# A nanobody against an IS110 family transposase, one replacement at a time

The target, a bacterial IS110 family transposase (possibly just one domain of it): MPMLAEQVDAVIGCDTHRDSHALEMTAPNGVPISQLEIRNDQHGFAEAVSWIAEHAPGPRFVVGLEGTRSYGVGLTRVLLAAGLMVVEVERPRRPARRRGKT

The starting nanobody: QVQLVESGGGLVQPGGRLRLSCAASGFTLAIFEVQWYRQSPGTERELVAAIEPLEGGPDYGDSVKGRFTISRDNAKTTVYLEMNSLKPEDTATYYCSATRKDIEYWGRGTQVTVSS

Predicted starting complex, target first:
């Protein structure tokens, strides 16, 4: 059995843009845990690191980040320096279609 | 399975050096505060050094000031205690612990003996 099939306690997806990034933490079964929007600057990056440490539901998780060589480069650098596992993704699936429904 | 395993203890002469390792497996050590404690027979367990999660802000007990350095290596999921200028008073069992919210992991300890 491959080690990549071992479970994590959460996945954090990050949709990056020039001025801001949107992060979503989800359980392995797809249930949302927490969301955060940060500025694309050092204050925002510190906010993201603190948010991850606060809300991770367990000790095993990975950050999937779009644009690690472009808009996401600053955040990627900070996350790696903090010792977090970061992988580049093209576009994580998002549950955004629930917005606006009541 | 979660484990913390200390290593690097041993017998050393006064003024000597040792590096203790606390190797973690089965979890993301970076989001845990990690502490080194020590205990000699007949004494209470003493906090030696601590390192905060992620940012790595260290803190030290007064008795080891300037002699010990705590650090971490994220790629190896390991925290270190560099012990310099060792004294007989540093003789103890050294324990690594990792804490976060209501989670607390402990190692079994490693013996450090400073003697002629």
């Amino acid at each position: 059995m491959p080690m990549l099939a071992e479970q994590v306690d959460a996945v954090i997806g990050c949709d990056t843009h020039r001025d801001s990034h949107a992060l979503e933490m989800t359980a392995p079964n797809g249930v949302p845990i927490s969301q955060l929007e940060i500025r694309n600057d050092q204050h925002g990056f510190a906010e993201a690191v603190s948010w991850i440490a606060e809300h991770a539901p367990g000790p095993r998780f990975v950050v999937g980040l779009e644009g690690t060589r472009s808009y996401g480069v600053g955040l990627t650098r900070v996350l790696l320096a903090a010792g977090l596992m970061v992988v580049e993704v093209e576009r994580p699936r998002r549950p955004a279609r629930r917005r606006g429904k009541t | 399975q979660v484990q913390l395993v200390e290593s690097g203890g041993g017998l050393v002469q006064p003024g000597g050096r040792l590096r203790l390792s606390c190797a973690a497996s089965g979890f993301t050590l970076a989001i845990f505060e990690v502490q080194w404690y020590r205990q000699s027979p007949g004494t209470e367990r003493e906090l030696v050094a601590a390192i905060e999660p992620l940012e790595g802000g260290p803190d030290y007990g007064d008795s080891v000031k300037g002699r010990f350095t705590i650090s971490r290596d994220n790629a190896k999921t390991t925290v270190y205690l560099e012990m310099n200028s060792l004294k007989p008073e540093d003789t103890a069992t050294y324990y690594c612990s990792a804490t976060r919210k209501d989670i607390e992991y402990w190692g079994r300890g490693t013996q450090v003996t400073v003697s002629s």

The site comprises a target helix running through Val49, Ala53, Glu54 and His55, the following loop from Ala56 to Phe61, and a second helix end and loop from Leu80 to Leu84. Numbering is sequential along each chain and follows no antibody scheme. All structures here, and all judgments of whether binding rises, falls or holds, are computed rather than measured. Each mutant is built on the current lead and compared with it.

## Leu54His

The nanobody's Leu54, in CDR2, rests against target Val49. Taken on its own, Leu54His is predicted to disfavor binding strongly. The mutant cannot be placed reliably on the target, perhaps because a polar ring is a poor partner for valine.

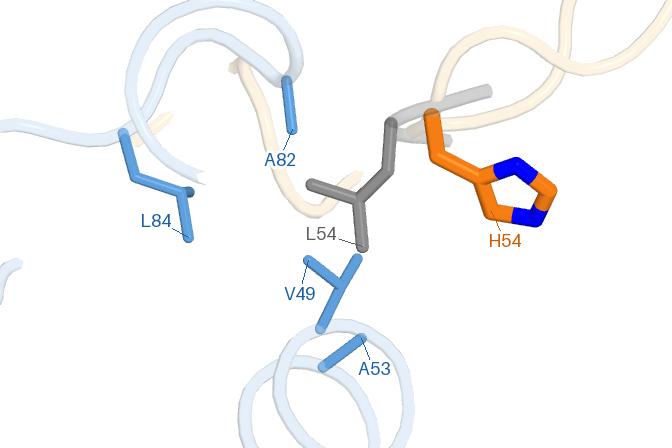
Leu54His overlaid on the lead's pose, with the old side chain gray, the new one orange, and target Val49, Ala53, Ala82 and Leu84 blue. In every panel, a dashed line is a polar contact in that particular model; the text counts only contacts that most of the models share.

## Ile31Ser

Ile31, in CDR1, packs against target Ala53 and Phe61. The modelled interaction between the target and the Ile31Ser mutant suffers badly, and no dependable complex emerges. Serine is small and polar, so it probably leaves this greasy spot unfilled.

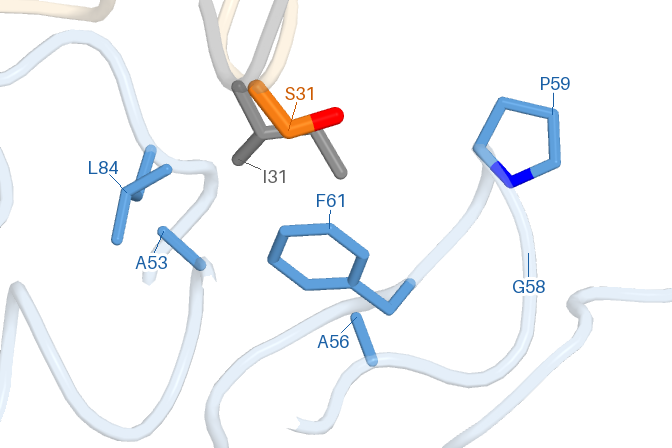
Ile31Ser overlaid on the lead's pose, near target Ala53, Pro59 and Phe61.

## Ile31His

Histidine now replaces the same isoleucine beside target Ala53 and Phe61. Relative to the current lead, Ile31His greatly weakens the predicted association, leaving the pose uncertain. Restoring bulk is apparently not enough when it comes as a flat, polar ring.

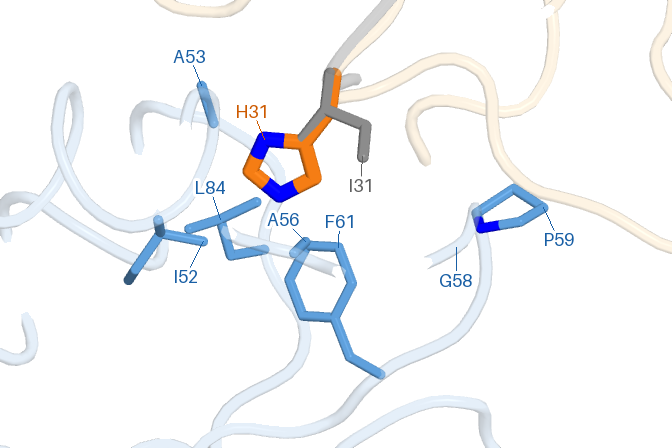
Ile31His overlaid on the lead's pose, near target Ile52, Ala53 and Phe61.

## Phe27Tyr

Phe27, in CDR1, lies against target Pro59. With Phe27Tyr, predicted binding weakens sharply, and the model finds no convincing arrangement. The only addition is a hydroxyl, which may lack room or a hydrogen-bonding partner.

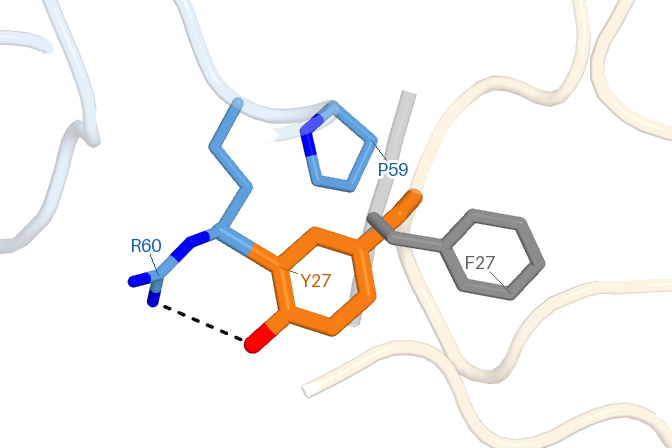
Phe27Tyr beside target Pro59 and Arg60.

## Ile31Met

This replacement puts methionine where CDR1's Ile31 meets target Ala53 and Phe61. By itself, Ile31Met appears in the model to disfavor binding heavily, with no trustworthy pose. Since methionine is also hydrophobic, the three results here suggest that isoleucine's compact, branched shape matters too.

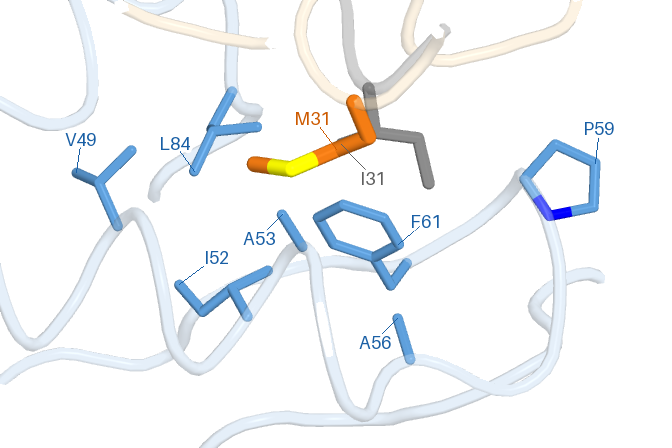
Ile31Met among target Val49, Ala53, Phe61 and Leu84.

## Thr28Val

Thr28, in CDR1, packs on target Phe61 and hydrogen-bonds to the Pro59 backbone through both its main chain and its side chain. The computed interaction with the Thr28Val mutant benefits, and it becomes the current lead.

Val28 gives up the side-chain bond, keeps the main-chain bond and the Phe61 contact, and gains target Leu84. Valine is roughly threonine with a methyl for the hydroxyl, and in these nonpolar surroundings the extra packing seems to outweigh the lost bond.

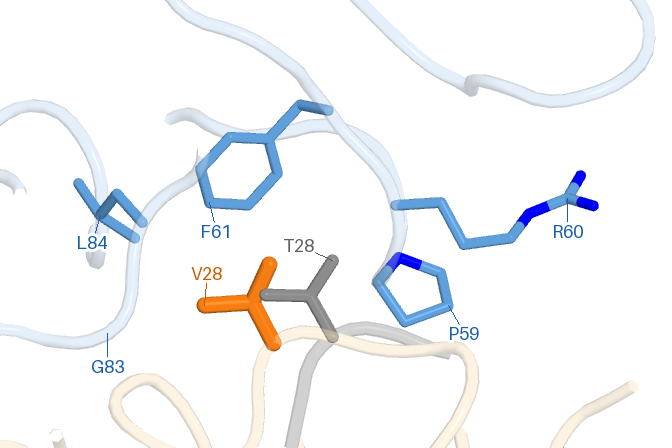
Thr28Val with target Pro59, Phe61 and Leu84.

## Lys101Arg

Lys101, in CDR3, donates a hydrogen bond to the backbone of target Glu54. Compared with the current lead, Lys101Arg strengthens the predicted association and is carried forward alongside Val28.

Arg101 keeps that bond and also reaches the backbone of target Ala56. Carbonyls at a helix's C-terminal end lack their usual helical partners, and a broad guanidinium can probably bridge them better than lysine's single amino group.

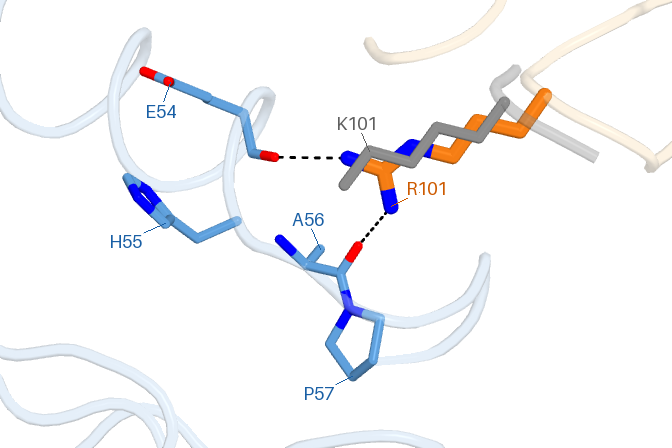
Lys101Arg with target Glu54, His55 and Ala56.

## Ile103Arg

In the current lead, CDR3's Ile103 packs against target Pro59. With Ile103Arg, computed binding falls steeply and the nanobody has no well-defined position. A long, charged side chain is probably a poor cover for the proline ring.

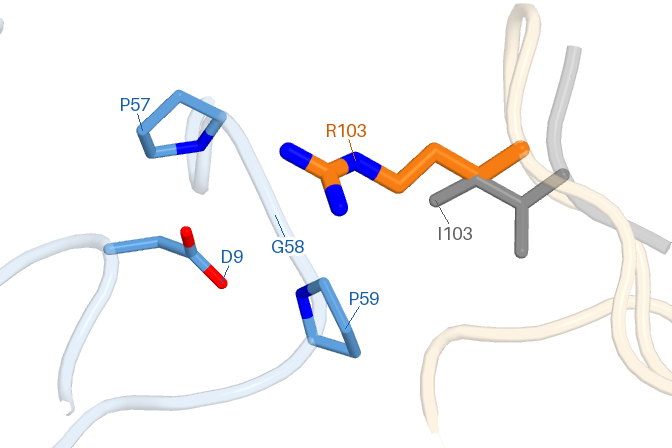
Ile103Arg near target Asp9, Pro57 and Pro59.

## Ala30Lys

Ala30, in CDR1, only grazes target Ala82. Taken alone, Ala30Lys is expected to disfavor binding severely, and no credible complex forms. So light a contact does not explain the loss, though lysine may crowd the interface or bring charge against nonpolar surface.

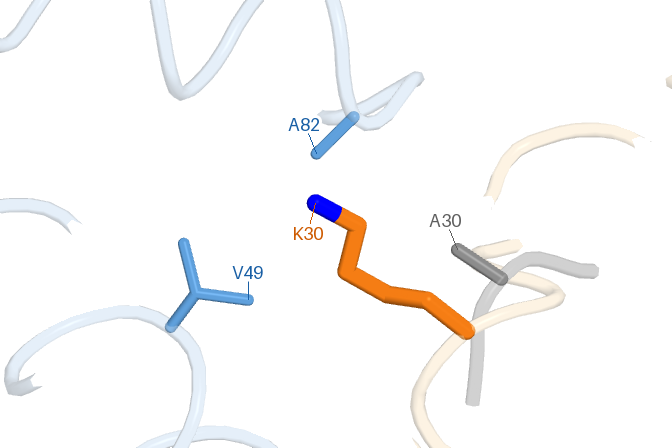
Ala30Lys near target Val49 and Ala82.

## Tyr105Arg

Tyr105, in CDR3, makes glancing contact with target Pro59. The predicted interaction with the Tyr105Arg mutant suffers greatly, and its placement is unreliable. The tyrosine may do more than its contact suggests, perhaps supporting neighboring nanobody side chains.

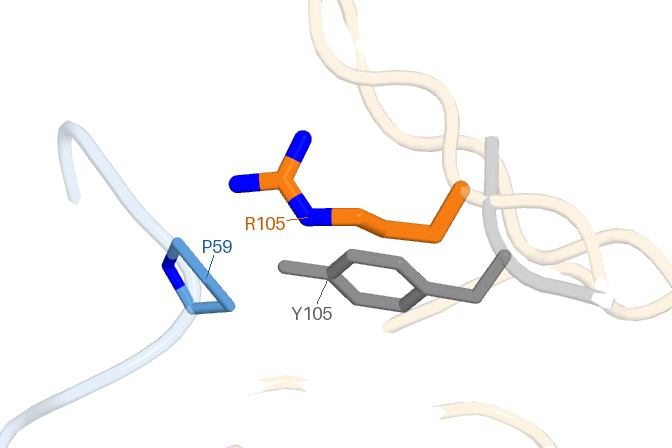
Tyr105Arg beside target Pro59.

## Leu54Phe

In the current lead, CDR2's Leu54 touches both Val49 and Ala53 of the target. Relative to that lead, Leu54Phe weakens the predicted association and is set aside.

Phe54 keeps both contacts and adds target Ala82. Elsewhere, nanobody Val28 gains packing on Pro59, but Ile31 loses Ala53. The larger ring may nudge CDR1 out of its best fit, so extra contacts need not help. The penalty is milder than with histidine, consistent with a preference for nonpolar side chains.

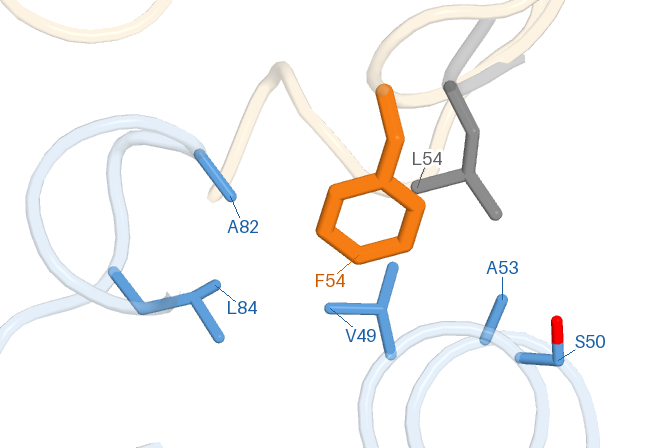
Leu54Phe with target Val49, Ala53 and Ala82.

## Tyr105Thr

Threonine now replaces the CDR3 tyrosine that brushes target Pro59. With Tyr105Thr, modelled binding drops markedly, and no pose can be trusted. A short side chain presumably cannot fill the ring's space, although the contacts alone do not account for so large a loss.

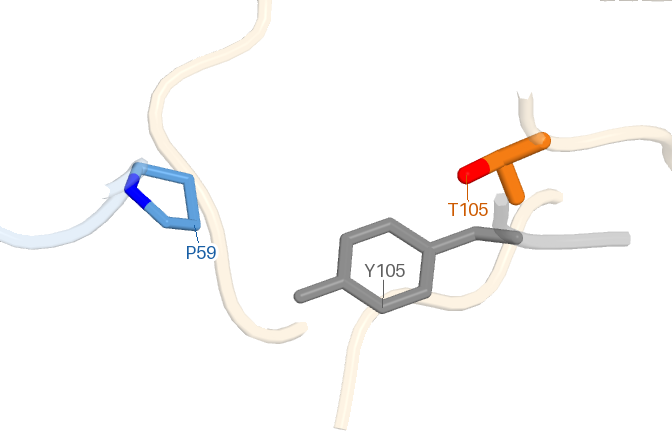
Tyr105Thr beside target Pro59.

## Tyr105His

Histidine puts a different ring at the nanobody's Tyr105, on the edge of target Pro59. On its own, Tyr105His is predicted to disfavor binding strongly, leaving the complex ill-defined. Together with arginine and threonine, this hints that the position needs a large, mostly nonpolar ring.

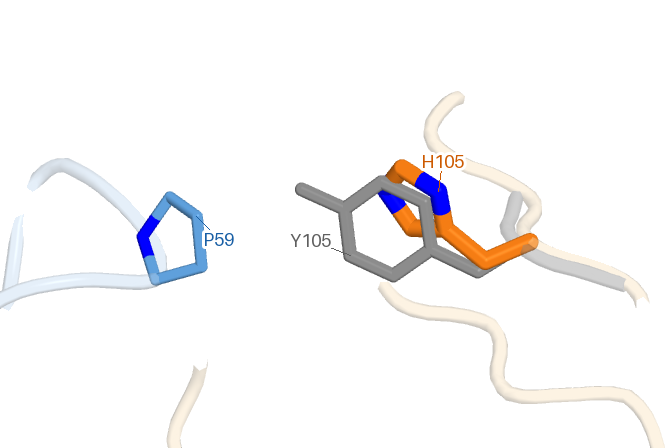
Tyr105His overlaid on the lead's pose, beside target Pro59.

## Arg100Gln

Arg100, in CDR3, hydrogen-bonds to the backbone of target Ala53 and Ala56. The computed interaction with the Arg100Gln mutant suffers severely, and no reliable binding mode remains. Glutamine can donate hydrogen bonds, but being shorter and neutral it probably cannot cap the helix end as arginine does.

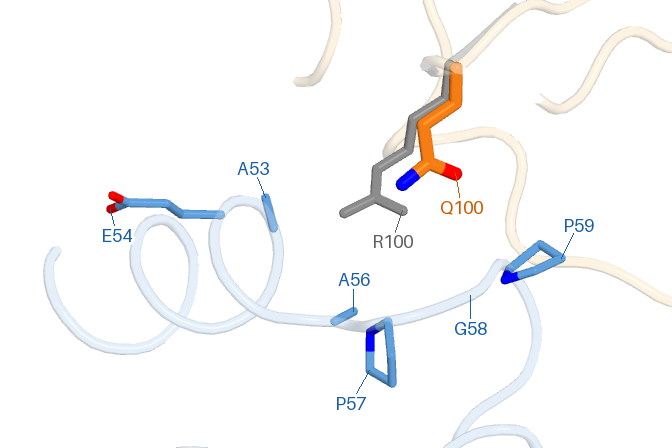
Arg100Gln overlaid on the lead's pose, near target Ala53, Glu54 and Ala56.

## Arg101Phe

The current lead's Arg101 bonds to the backbone of target Glu54 and Ala56. Against that lead, Arg101Phe greatly weakens the predicted association, and the pose becomes doubtful. Phenylalanine lacks the charge and the side-chain donors that lysine and arginine both offer, which likely explains the loss.

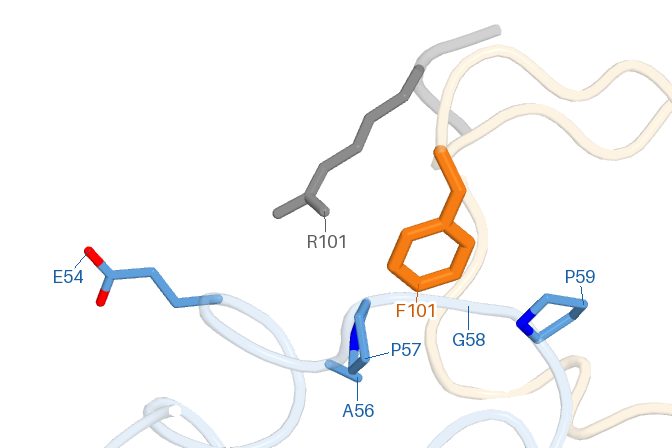
Arg101Phe near target Glu54, Ala56 and Pro57.

## Phe32Met

Phe32, in CDR1, packs against target Pro59. With Phe32Met, predicted binding improves, and this mutant takes over as the current lead.

Met32 still touches Pro59, and the nanobody's Val28, Ile31 and Tyr105 now pack on it as well. Meanwhile, framework Ala75 loses its packing and main-chain hydrogen bond with target Ala81. A slimmer, more flexible side chain may let the proline settle deeper among its neighbors, at some cost at the rim.

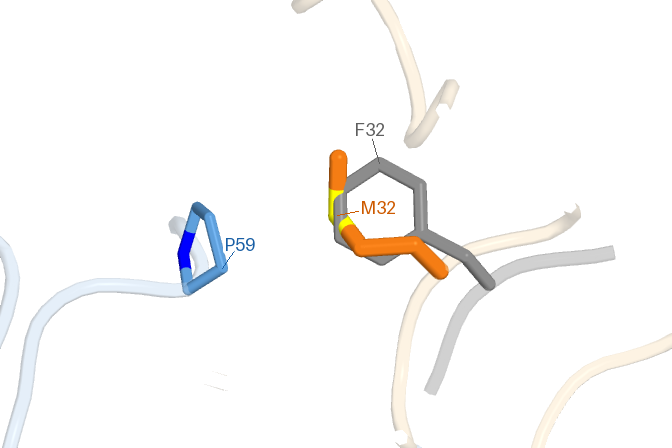
Phe32Met beside target Pro59.

## The best design: Thr28Val + Phe32Met + Lys101Arg

The final sequence: QVQLVESGGGLVQPGGRLRLSCAASGFVLAIMEVQWYRQSPGTERELVAAIEPLEGGPDYGDSVKGRFTISRDNAKTTVYLEMNSLKPEDTATYYCSATRRDIEYWGRGTQVTVSS

This design is predicted to bind far better than the starting nanobody, and its interface is modelled with confidence.

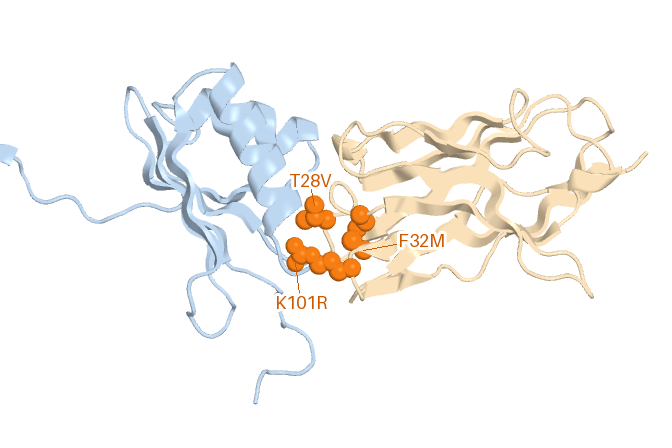
The final complex, with the target pale blue, the nanobody pale orange, and the side chains changed by Thr28Val + Phe32Met + Lys101Arg as orange spheres.

## What this target wants from a binder

The predictions favor a snug, nonpolar cradle around target Pro59, formed by the nanobody's Phe27, Val28, Ile31, Met32 and Tyr105. Position 28 supplies a main-chain hydrogen bond and does best with valine, which also reaches target Phe61 and Leu84. Position 31 prefers branched isoleucine against Ala53 and Phe61, and position 32 prefers flexible methionine to phenylalanine. Nearby, nanobody Leu54 covers target Val49 and Ala53, while framework Asn74 rests on Ala82.

At the helix end, the predictions favor arginines at nanobody positions 100 and 101, donating hydrogen bonds to the backbone of target Ala53, Glu54 and Ala56.

They argue against removing those charges, adding polarity at positions 27, 31 or 54, and putting rings at 54 or long cations at 30 and 103. Even lightly touching residues deserve caution, since every replacement tried at Ala30 or Tyr105 carries a large predicted cost.